# Fitting a helical minibinder to a charged oxidoreductase surface

A surface crowded with charged side chains is awkward to bind: water already solvates them well, and a binder has to repay whatever hydration it strips away. This site, on an oxidoreductase from Pseudomonadota, mixed such residues with small hydrophobic patches across helices and loops. Every structure and binding effect below is a model's prediction, presumably a reasonable guess, and none was measured.

Target sequence: MSTGFIGLGAMGAPMARHLHARGLLAVVGNRTAAKAQSLAQELGVAAAASAADFAGCDVVALCVSLDADVIENVQALAAVLPAGAVVVDHSTVSVDTARQARDLLAAKGIGFIDAPVSGGVEGARNGKLSVMAGGDAAELAKARPVLDAYAARITHMGDTGAGQATKAVNQVLVAGINEAVCEGLALGEKLGLDPDKLLPTLMAGAAGNWFLEKRGATMLANQFTPGFKCAHLLKDLRIVHGMASALGLRTTVIEQALADYAELVERGEGDADTSALITLKRG

Starting binder, 67 residues: SYEEELEEIKERMRELQKEIRFLLKLFKENGRDPEIMKEFLEALDEWFELLDEKEELEEEEEEEEEN

Co-folded model of the target and the binder:
Amino acid sequence: MSTGFIGLGAMGAPMARHLHARGLLAVVGNRTAAKAQSLAQELGVAAAASAADFAGCDVVALCVSLDADVIENVQALAAVLPAGAVVVDHSTVSVDTARQARDLLAAKGIGFIDAPVSGGVEGARNGKLSVMAGGDAAELAKARPVLDAYAARITHMGDTGAGQATKAVNQVLVAGINEAVCEGLALGEKLGLDPDKLLPTLMAGAAGNWFLEKRGATMLANQFTPGFKCAHLLKDLRIVHGMASALGLRTTVIEQALADYAELVERGEGDADTSALITLKRG
Amino acid sequence: SYEEELEEIKERMRELQKEIRFLLKLFKENGRDPEIMKEFLEALDEWFELLDEKEELEEEEEEEEEN
């Protein structure tokens, strides 16, 4: 099996390294050619000069930033990949973009799997990502050895777009939890409560959650080293808002979180952990 | 040049930050007005495009300095 990997940012580069460690990686690509050339030289694999350099791949994985980037790469790959190849997109994009990518590739007999991930940069480095996949079961099965290189969990959520839909639902929950936890802990601070007593007490009850557990102490100590950046959550919420609005949902939590995380980014906190939200809650 | 390109991106991002700040103020004054929301989302879309470009340029700079 010969695999290409496009998009060598903070998430993509470690994923590509895991493929190399499994003997699966043949070629890497990136919008910024120097990054692809550097990693390719380090690993002893090819750096793509154009999409044509992926023509020998059975599977090409994407991990890029914007919906437009996914479509540009898919269009280029559709022109060069043989029928029966599979493109796997790990980017976080809209369901409509996933379906557009599927349609572009299906016209050439090429498979498509929307496969956004969770676990952050640490999950990518450790090869422990959770993959939420949408698409045809047989095409997912063909991509499975690639996903196994960097995923601890692979869940087939349904047809094309179900992976992105699952990610969108997750980000609504993340946003709501972040808002509630940061606001509640800011309240506790203003009331003079002792964090060493407060945090275990809250965790023992129905308010307990992953974000409170992993970020409660650090946010109260004003430590915002990113596990997940404010700017990245803001991007995800922008995507989710478009989807939810088109479906006619009331988007109160999404809109409040969009405004708050946009304010954090405006204040220069885009690279801080999403728990930096507590700084706005303090007033 | 690379440095000129990066500074142009940073300057446009600073302009967008001011626009976003203004739009957030309008939310406080006018609620979630659909036209204000549209302008806000458009500003965010451009911000994300520039942020992606900026991060790629900064990663190239880091790789060159390490070599």
């Amino acid at each position: 099996m010969s695999t290409g990997f496009i998009g060598l940012g903070a998430m993509g580069a470690p994923m590509a390294r895991h493929l190399h460690a499994r003997g699966l990686l043949a070629v890497v690509g990136n919008r910024t050619a120097a990054k692809a050339q550097s990693l390719a030289q380090e690993l002893g694999v090819a750096a793509a000069a154009s999409a044509a350099d992926f023509a020998g791949c059975d599977v090409v994985a994407l991990c890029v930033s914007l919906d437009a980037d996914v479509i540009e790469n898919v269009q280029a790959l559709a022109a060069v990949l043989p029928a029966g190849a599979v493109v796997v997109d790990h980017s976080t994009v809209s369901v409509d973009t996933a379906r557009q990518a599927r349609d572009l590739l299906a016209a050439k007999g090429i498979g498509f799997i929307d496969a956004p991930v969770s676990g952050g940069v640490e999950g990518a480095r450790n090869g422990k990502l959770s993959v939420m996949a949408g698409g045809d079961a047989a095409e997912l099965a063909k991509a499975r050895p690639v996903l196994d290189a960097y995923a601890a969990r692979i869940t087939h959520m349904g047809d094309t777009g179900a992976g992105q839909a699952t990610k969108a639902v997750n980000q609504v929950l993340v946003a709501g939890i972040n808002e509630a936890v940061c606001e509640g802990l800011a309240l506790g601070e203003k009331l003079g409560l002792d964090p060493d007593k407060l945090l275990p007490t809250l965790m023992a009850g129905a308010a307990g959650n992953w974000f409170l557990e992993k970020r409660g102490a650090t946010m109260l100590a004003n430590q915002f080293t990113p596990g997940f950046k404010c700017a990245h959550l803001l991007k995800d919420l922008r995507i989710v808002h478009g989807m939810a609005s088109a479906l006619g949902l009331r988007t109160t939590v999404i809109e409040q979180a969009l405004a708050d995380y946009a304010e954090l980014v405006e204040r220069g906190e885009g690279d801080a952990d999403t728990s930096a939200l507590i700084t706005l809650k303090r007033g | 040049s690379y440095e000129e390109e990066l500074e142009e991106i940073k300057e446009r991002m600073r302009e967008l930050q001011k626009e976003i700040r203004f739009l957030l103020k309008l939310f406080k004054e006018n609620g979630r007005d659909p036209e204000i929301m549209k302008e806000f989302l458009e500003a965010l879309d451009e911000w994300f495009e520039l942020l992606d470009e900026k991060e790629e340029l900064e990663e190239e700079e880091e790789e060159e300095e390490e070599n």

Each step mutated the best design so far, called the parent.

## The Lys35 edge and the acidic helix

The first step changed the binder's glutamate 63 to arginine, on its second helix, where the glutamate only grazed the target's Ala34 and Lys35. The swap was predicted to be tolerated, and the parent stayed. Arginine rested against Ala34, and charge seemed to matter little this far out.

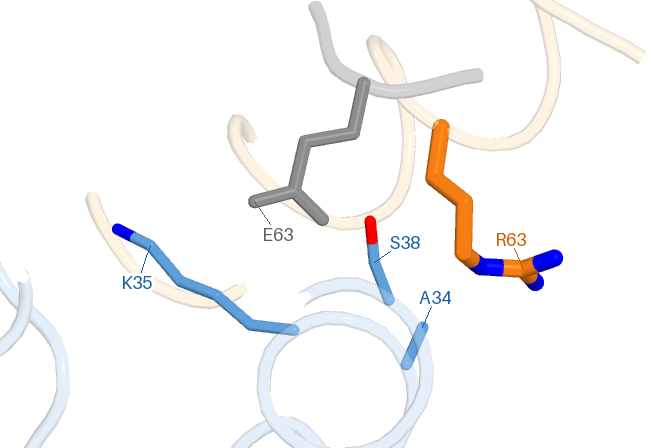
Glutamate 63 to arginine near the target's Ala34, Lys35 and Ser38, with the old side chain gray, the new one orange and target residues blue. The close-ups each come from a single predicted structure, whose polar contacts are dashed; the text follows the consensus of the predictions, so the two can differ.

Next came arginine 21 to glutamine and leucine 24 to phenylalanine on the first helix, with glutamate 55 to asparagine on the second. Arg21 had formed a salt bridge with the target's Glu266, Leu24 had lain against Ala259, Ala262 and Glu263, and Glu55 had sat near the like-charged Asp271. Together they were predicted to be harmless, and were not kept. Gln21 moved to the target's Glu263, Phe24 reached Glu255, Gln256 and Ala259, and Asn55 had no lasting partner. Gains and losses may have cancelled.

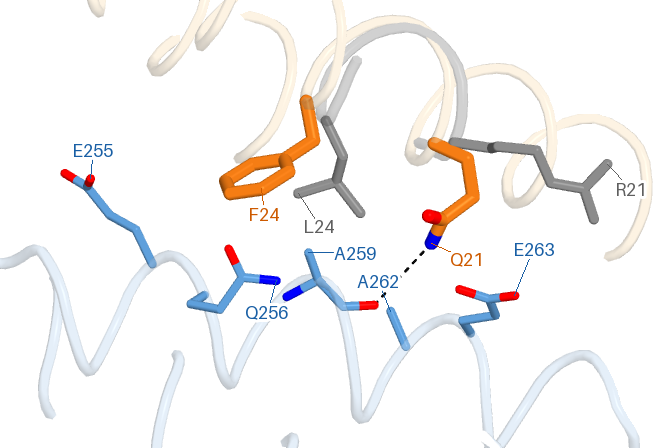
Leucine 24 to phenylalanine and arginine 21 to glutamine beside the target's Glu255, Ala259 and Glu263, with the old binder laid onto the new pose.

The following step took glutamate 59 to arginine, replacing a second-helix residue that made a salt bridge with the target's Lys35. The predicted effect was negative, so the parent stood. The variant could not be placed reliably, but turning an attraction into a pairing of positive charges was a plausible cause.

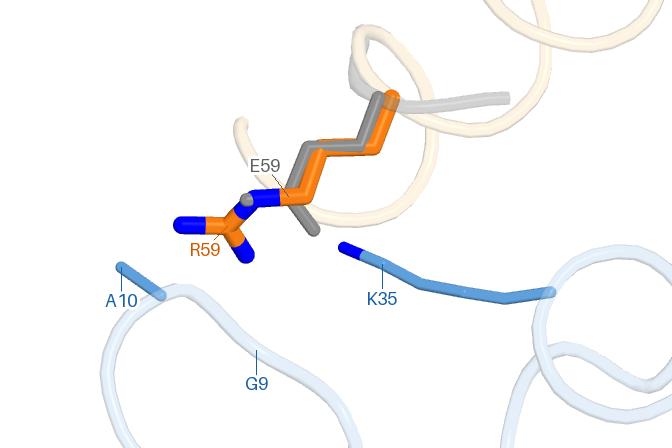
Glutamate 59 to arginine near the target's Gly9, Ala10 and Lys35, with the variant laid onto the earlier design's pose.

Leucine 24 to glutamine altered the side chain lying over the target's Ala259, Ala262 and Glu263. This design was predicted to bind better and became the parent. Gln24 still touched Glu263 and hydrogen-bonded to the backbone of Ala259 and Glu263, while the binder's Arg21 gained a backbone bond to Glu266. An amide can use polar atoms that leucine merely covers, which may have outweighed the contacts lost by the binder's Met37.

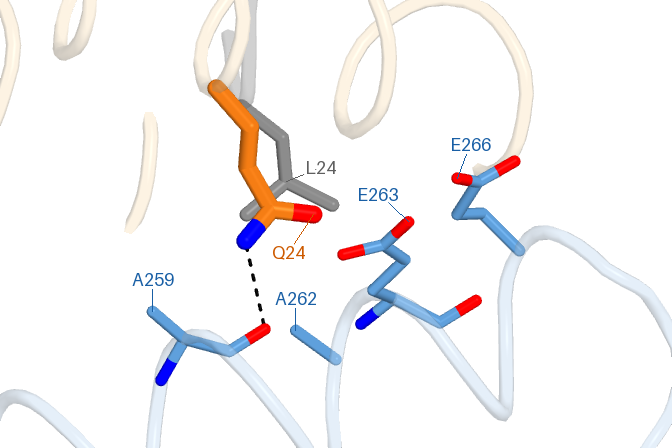
Leucine 24 to glutamine against the target's Ala259, Ala262, Glu263 and Glu266.

## The Thr32 loop and the central face

One step combined arginine 21 to glutamate, glutamate 56 to glycine and glutamate 60 to isoleucine. Arg21 had paired with the target's Glu266, both glutamates had touched its Thr32, and Glu56 had hydrogen-bonded there. The set was predicted to be severely damaging and was discarded. No dependable pose emerged. An acid facing Glu266, lost hydrogen bonds and a helix-loosening glycine were all suspects.

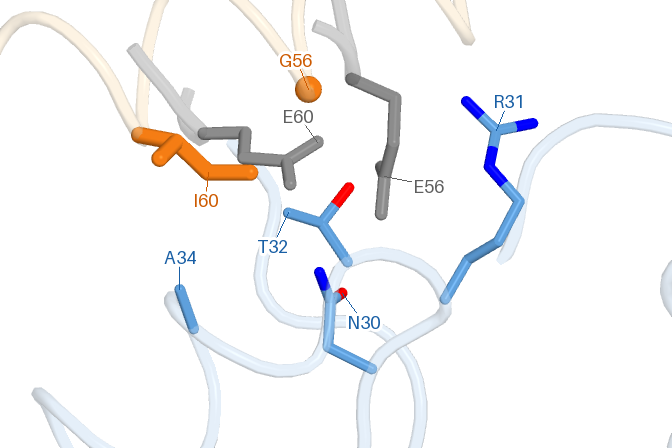
Glutamate 56 to glycine and glutamate 60 to isoleucine beside the target's Asn30, Arg31, Thr32 and Ala34.

Another joined glutamine 24 to lysine, phenylalanine 48 to aspartate and glutamate 63 to glutamine. Gln24 had bonded to the target's backbone, Phe48 had covered its Leu234, Lys235 and Arg238 from the middle of the second helix, and Glu63 had touched Lys35. This variant was predicted to bind far worse and was dropped. Its position on the target was uncertain. Replacing a central ring with a small, strongly hydrated acid looked costly, although that mutation was never tested alone.

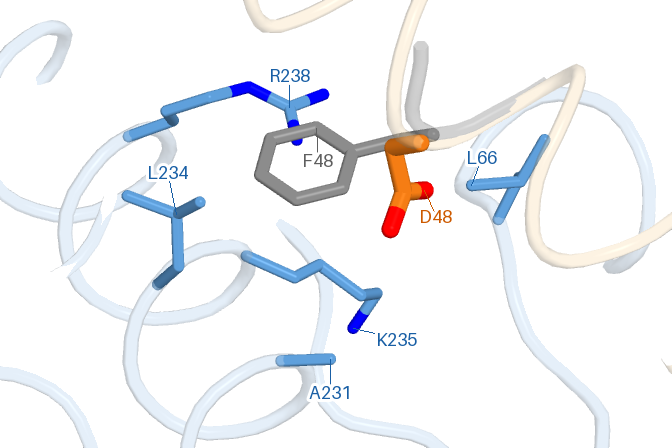
Phenylalanine 48 to aspartate among the target's Leu66, Ala231, Leu234, Lys235 and Arg238.

## Around Ala231 and Val265

Leucine 51 to phenylalanine changed a second-helix residue that just brushed the target's Ala231. It was predicted to be advantageous and was carried forward. The ring reached Lys229, Ala231, His232 and Asp271, apparently filling space that leucine had left open.

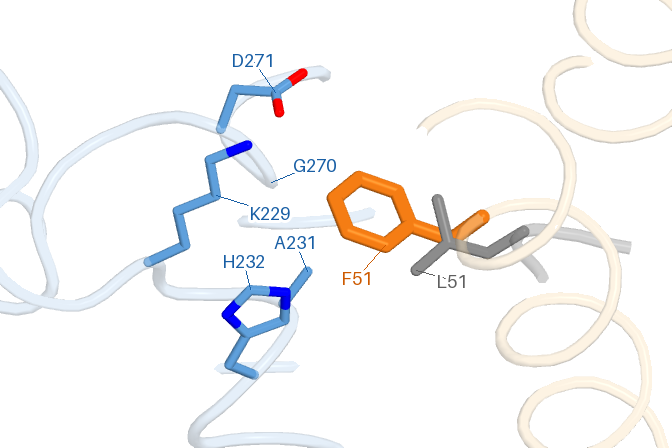
Leucine 51 to phenylalanine among the target's Lys229, Ala231, His232, Gly270 and Asp271.

A helical turn away, tryptophan 47 to tyrosine replaced a ring that leaned on the target's Ala231 and Val265. The predicted effect was positive, making this the new parent. Tyr47 kept only Val265, but the binder's Gln17 now hydrogen-bonded to that valine's backbone and its Leu44 met the target's Leu234. Perhaps the smaller ring let its neighbours settle closer.

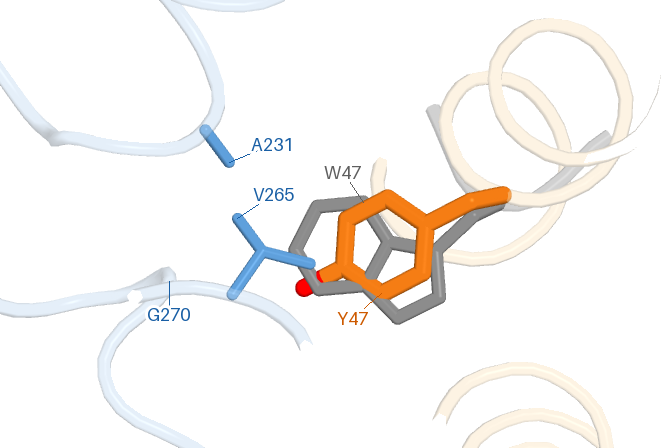
Tryptophan 47 to tyrosine near the target's Ala231, Val265 and Gly270.

## Between the Lys35 edge and the acidic helix

Glutamate 63 to isoleucine revisited the residue skimming the target's Ala34 and Lys35. The predicted effect was neutral, and the parent was retained. Isoleucine lay against Lys35, probably too exposed for that contact to count for much.

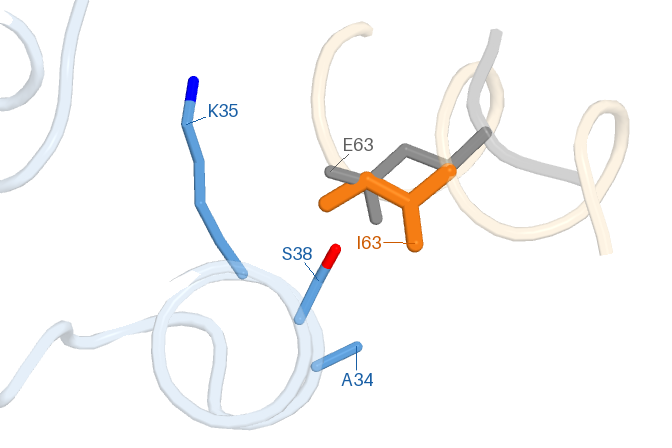
Glutamate 63 to isoleucine beside the target's Ala34, Lys35 and Ser38.

Then came phenylalanine 51 to methionine, where the ring had spanned the target's Lys229, Ala231, His232, Gly270 and Asp271. Predicted to be very harmful, it was not adopted. Methionine reached only Ala231. The binder also lost the salt bridge from its Lys54 to Asp271 and the hydrogen bond from its Glu55 to His232. As with leucine, a nonaromatic chain seemed unable to replace a broad, rigid ring, which may also have steadied its neighbours.

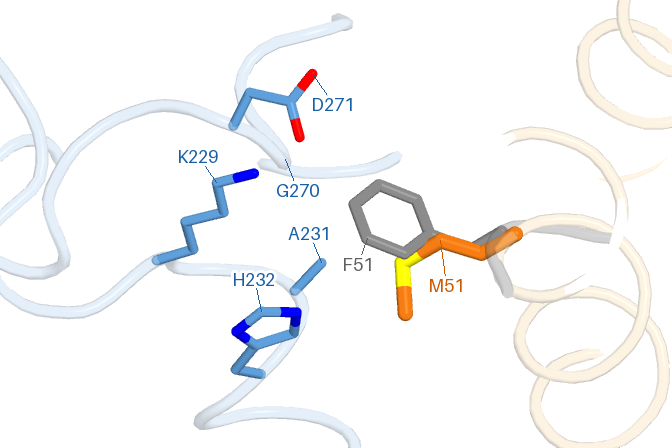
Phenylalanine 51 to methionine among the target's Lys229, Ala231, His232, Gly270 and Asp271.

Glutamine 24 to leucine restored the starting residue in place of an amide bonded to the backbone of the target's Ala259. The reversal was predicted to be tolerated, and Gln24 stayed. Leucine contacted Ala259 and Glu263, the binder's Lys28 gained a salt bridge to Glu263, and its Met37 regained His241, though Gln17 lost its backbone bond. Glutamine's earlier advantage therefore seemed to depend on the surrounding design.

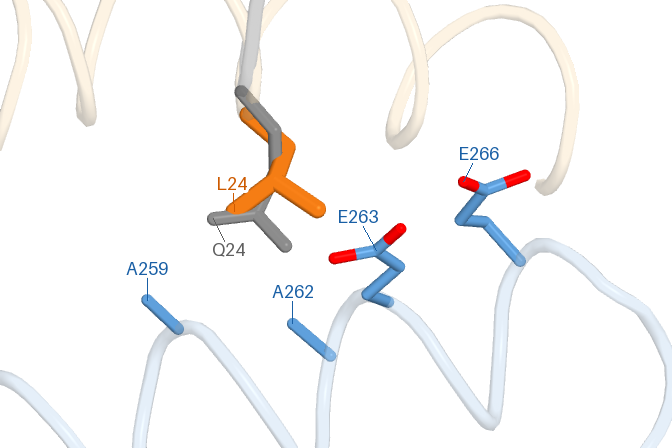
Glutamine 24 to leucine against the target's Ala259, Ala262, Glu263 and Glu266.

Arginine 21 to phenylalanine arrived with phenylalanine 40 to alanine and glutamate 63 to lysine. Arg21 had engaged the target's Glu266, Phe40 on the second helix had covered Leu258 and Ala262, and Glu63 had hardly reached Ala34 and Lys35. The predicted effect was strongly negative, leaving the parent in place. No trustworthy pose was found. Since position 63 had already accepted a positive charge, the lost polar pairing or the vacated hydrophobic patch seemed likelier causes.

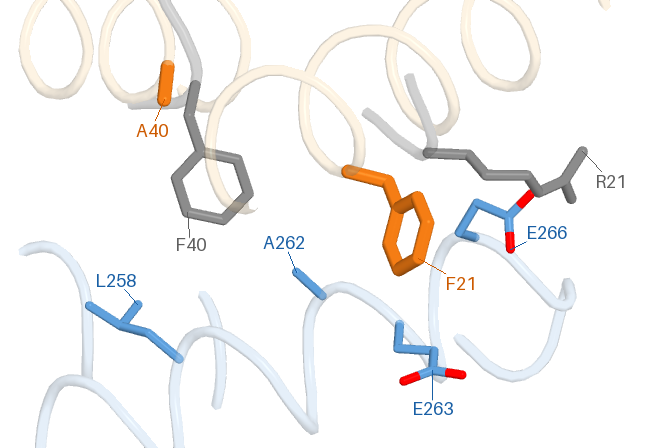
Arginine 21 to phenylalanine and phenylalanine 40 to alanine by the target's Leu258, Ala262, Glu263 and Glu266.

## Leu66, Lys35 and Glu266

A further step brought phenylalanine 27 to glutamine, glutamate 49 to proline and glutamate 63 to isoleucine. Phe27, on the first helix, had no persistent target contact, while Glu49 grazed the target's Leu66 and Glu63 its Ala34 and Lys35. The combination was predicted to be helpful, and all three entered the parent. Pro49 settled against Leu66, Ile63 against Lys35, and Gln27 stayed clear of the target. The binder's Gln24 also gained contacts with Ala262 and Glu263.

Ile63 alone had changed little, which pointed to the other mutations or to their combination. Proline offers leucine a nonpolar surface but usually strains a helix, so it was no general recipe.

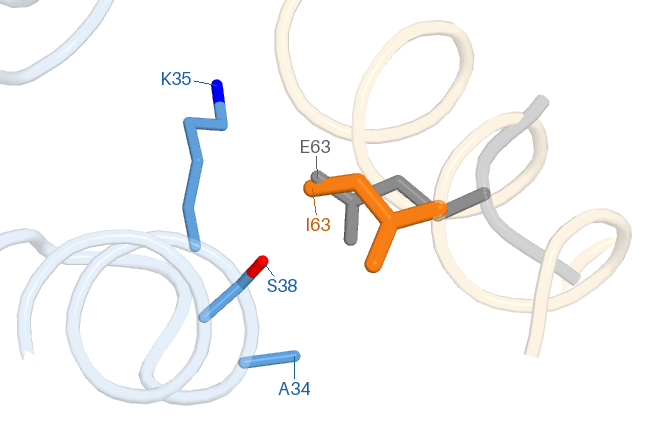
Glutamate 63 to isoleucine near the target's Ala34, Lys35 and Ser38.

Arginine 21 to lysine changed the residue holding the target's Glu266 by a salt bridge and a backbone hydrogen bond. This was predicted to be harmless, and arginine was kept. Lysine still touched Glu266 but made neither bond, suggesting that those bonds were not essential by themselves.

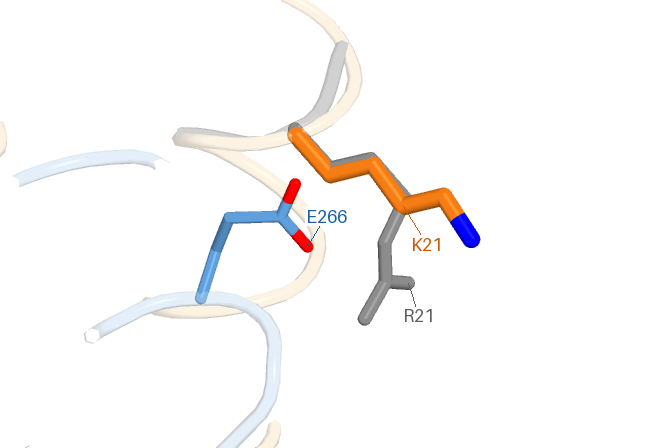
Arginine 21 to lysine beside the target's Glu266.

## What this surface wants

The best design carried Gln24, Gln27, Tyr47, Pro49, Phe51 and Ile63. It was predicted to bind far better than the start, with a confidently modelled interface.

Final sequence: SYEEELEEIKERMRELQKEIRFLQKLQKENGRDPEIMKEFLEALDEYFPLFDEKEELEEEEEIEEEN

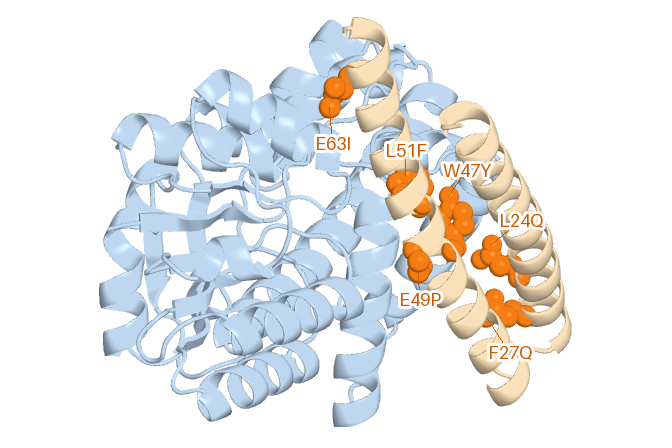
The whole final complex, with the target pale blue, the binder pale orange and side chains that differ from the start as orange spheres.

The predictions favored a hydrophobic, largely aromatic center on the binder's second helix. The clearest preferences were phenylalanine at 51, beside the target's Ala231 and His232, and tyrosine over tryptophan at 47, against Val265. The binder's Phe40, Leu44 and Phe48 covered the target's Leu258 and Leu234, though none was tested alone.

Around that center, the modelled interface favored matching polar groups. The binder's acids at 45, 52, 53 and 59 met the target's Arg238, Arg31 and Lys35, and its Glu56 hydrogen-bonded to Thr32. Arginine or lysine suited binder position 21 opposite Glu266. Glutamine at 24 could reach the target's backbone, although leucine eventually did about as well, and position 63 was permissive.

The predictions argued most directly against a nonaromatic chain at binder position 51 and a positive charge at 59. From combined mutations only, they also cautioned against shrinking the rings at 40 and 48, placing an acid or aromatic at 21, and putting glycine at 56.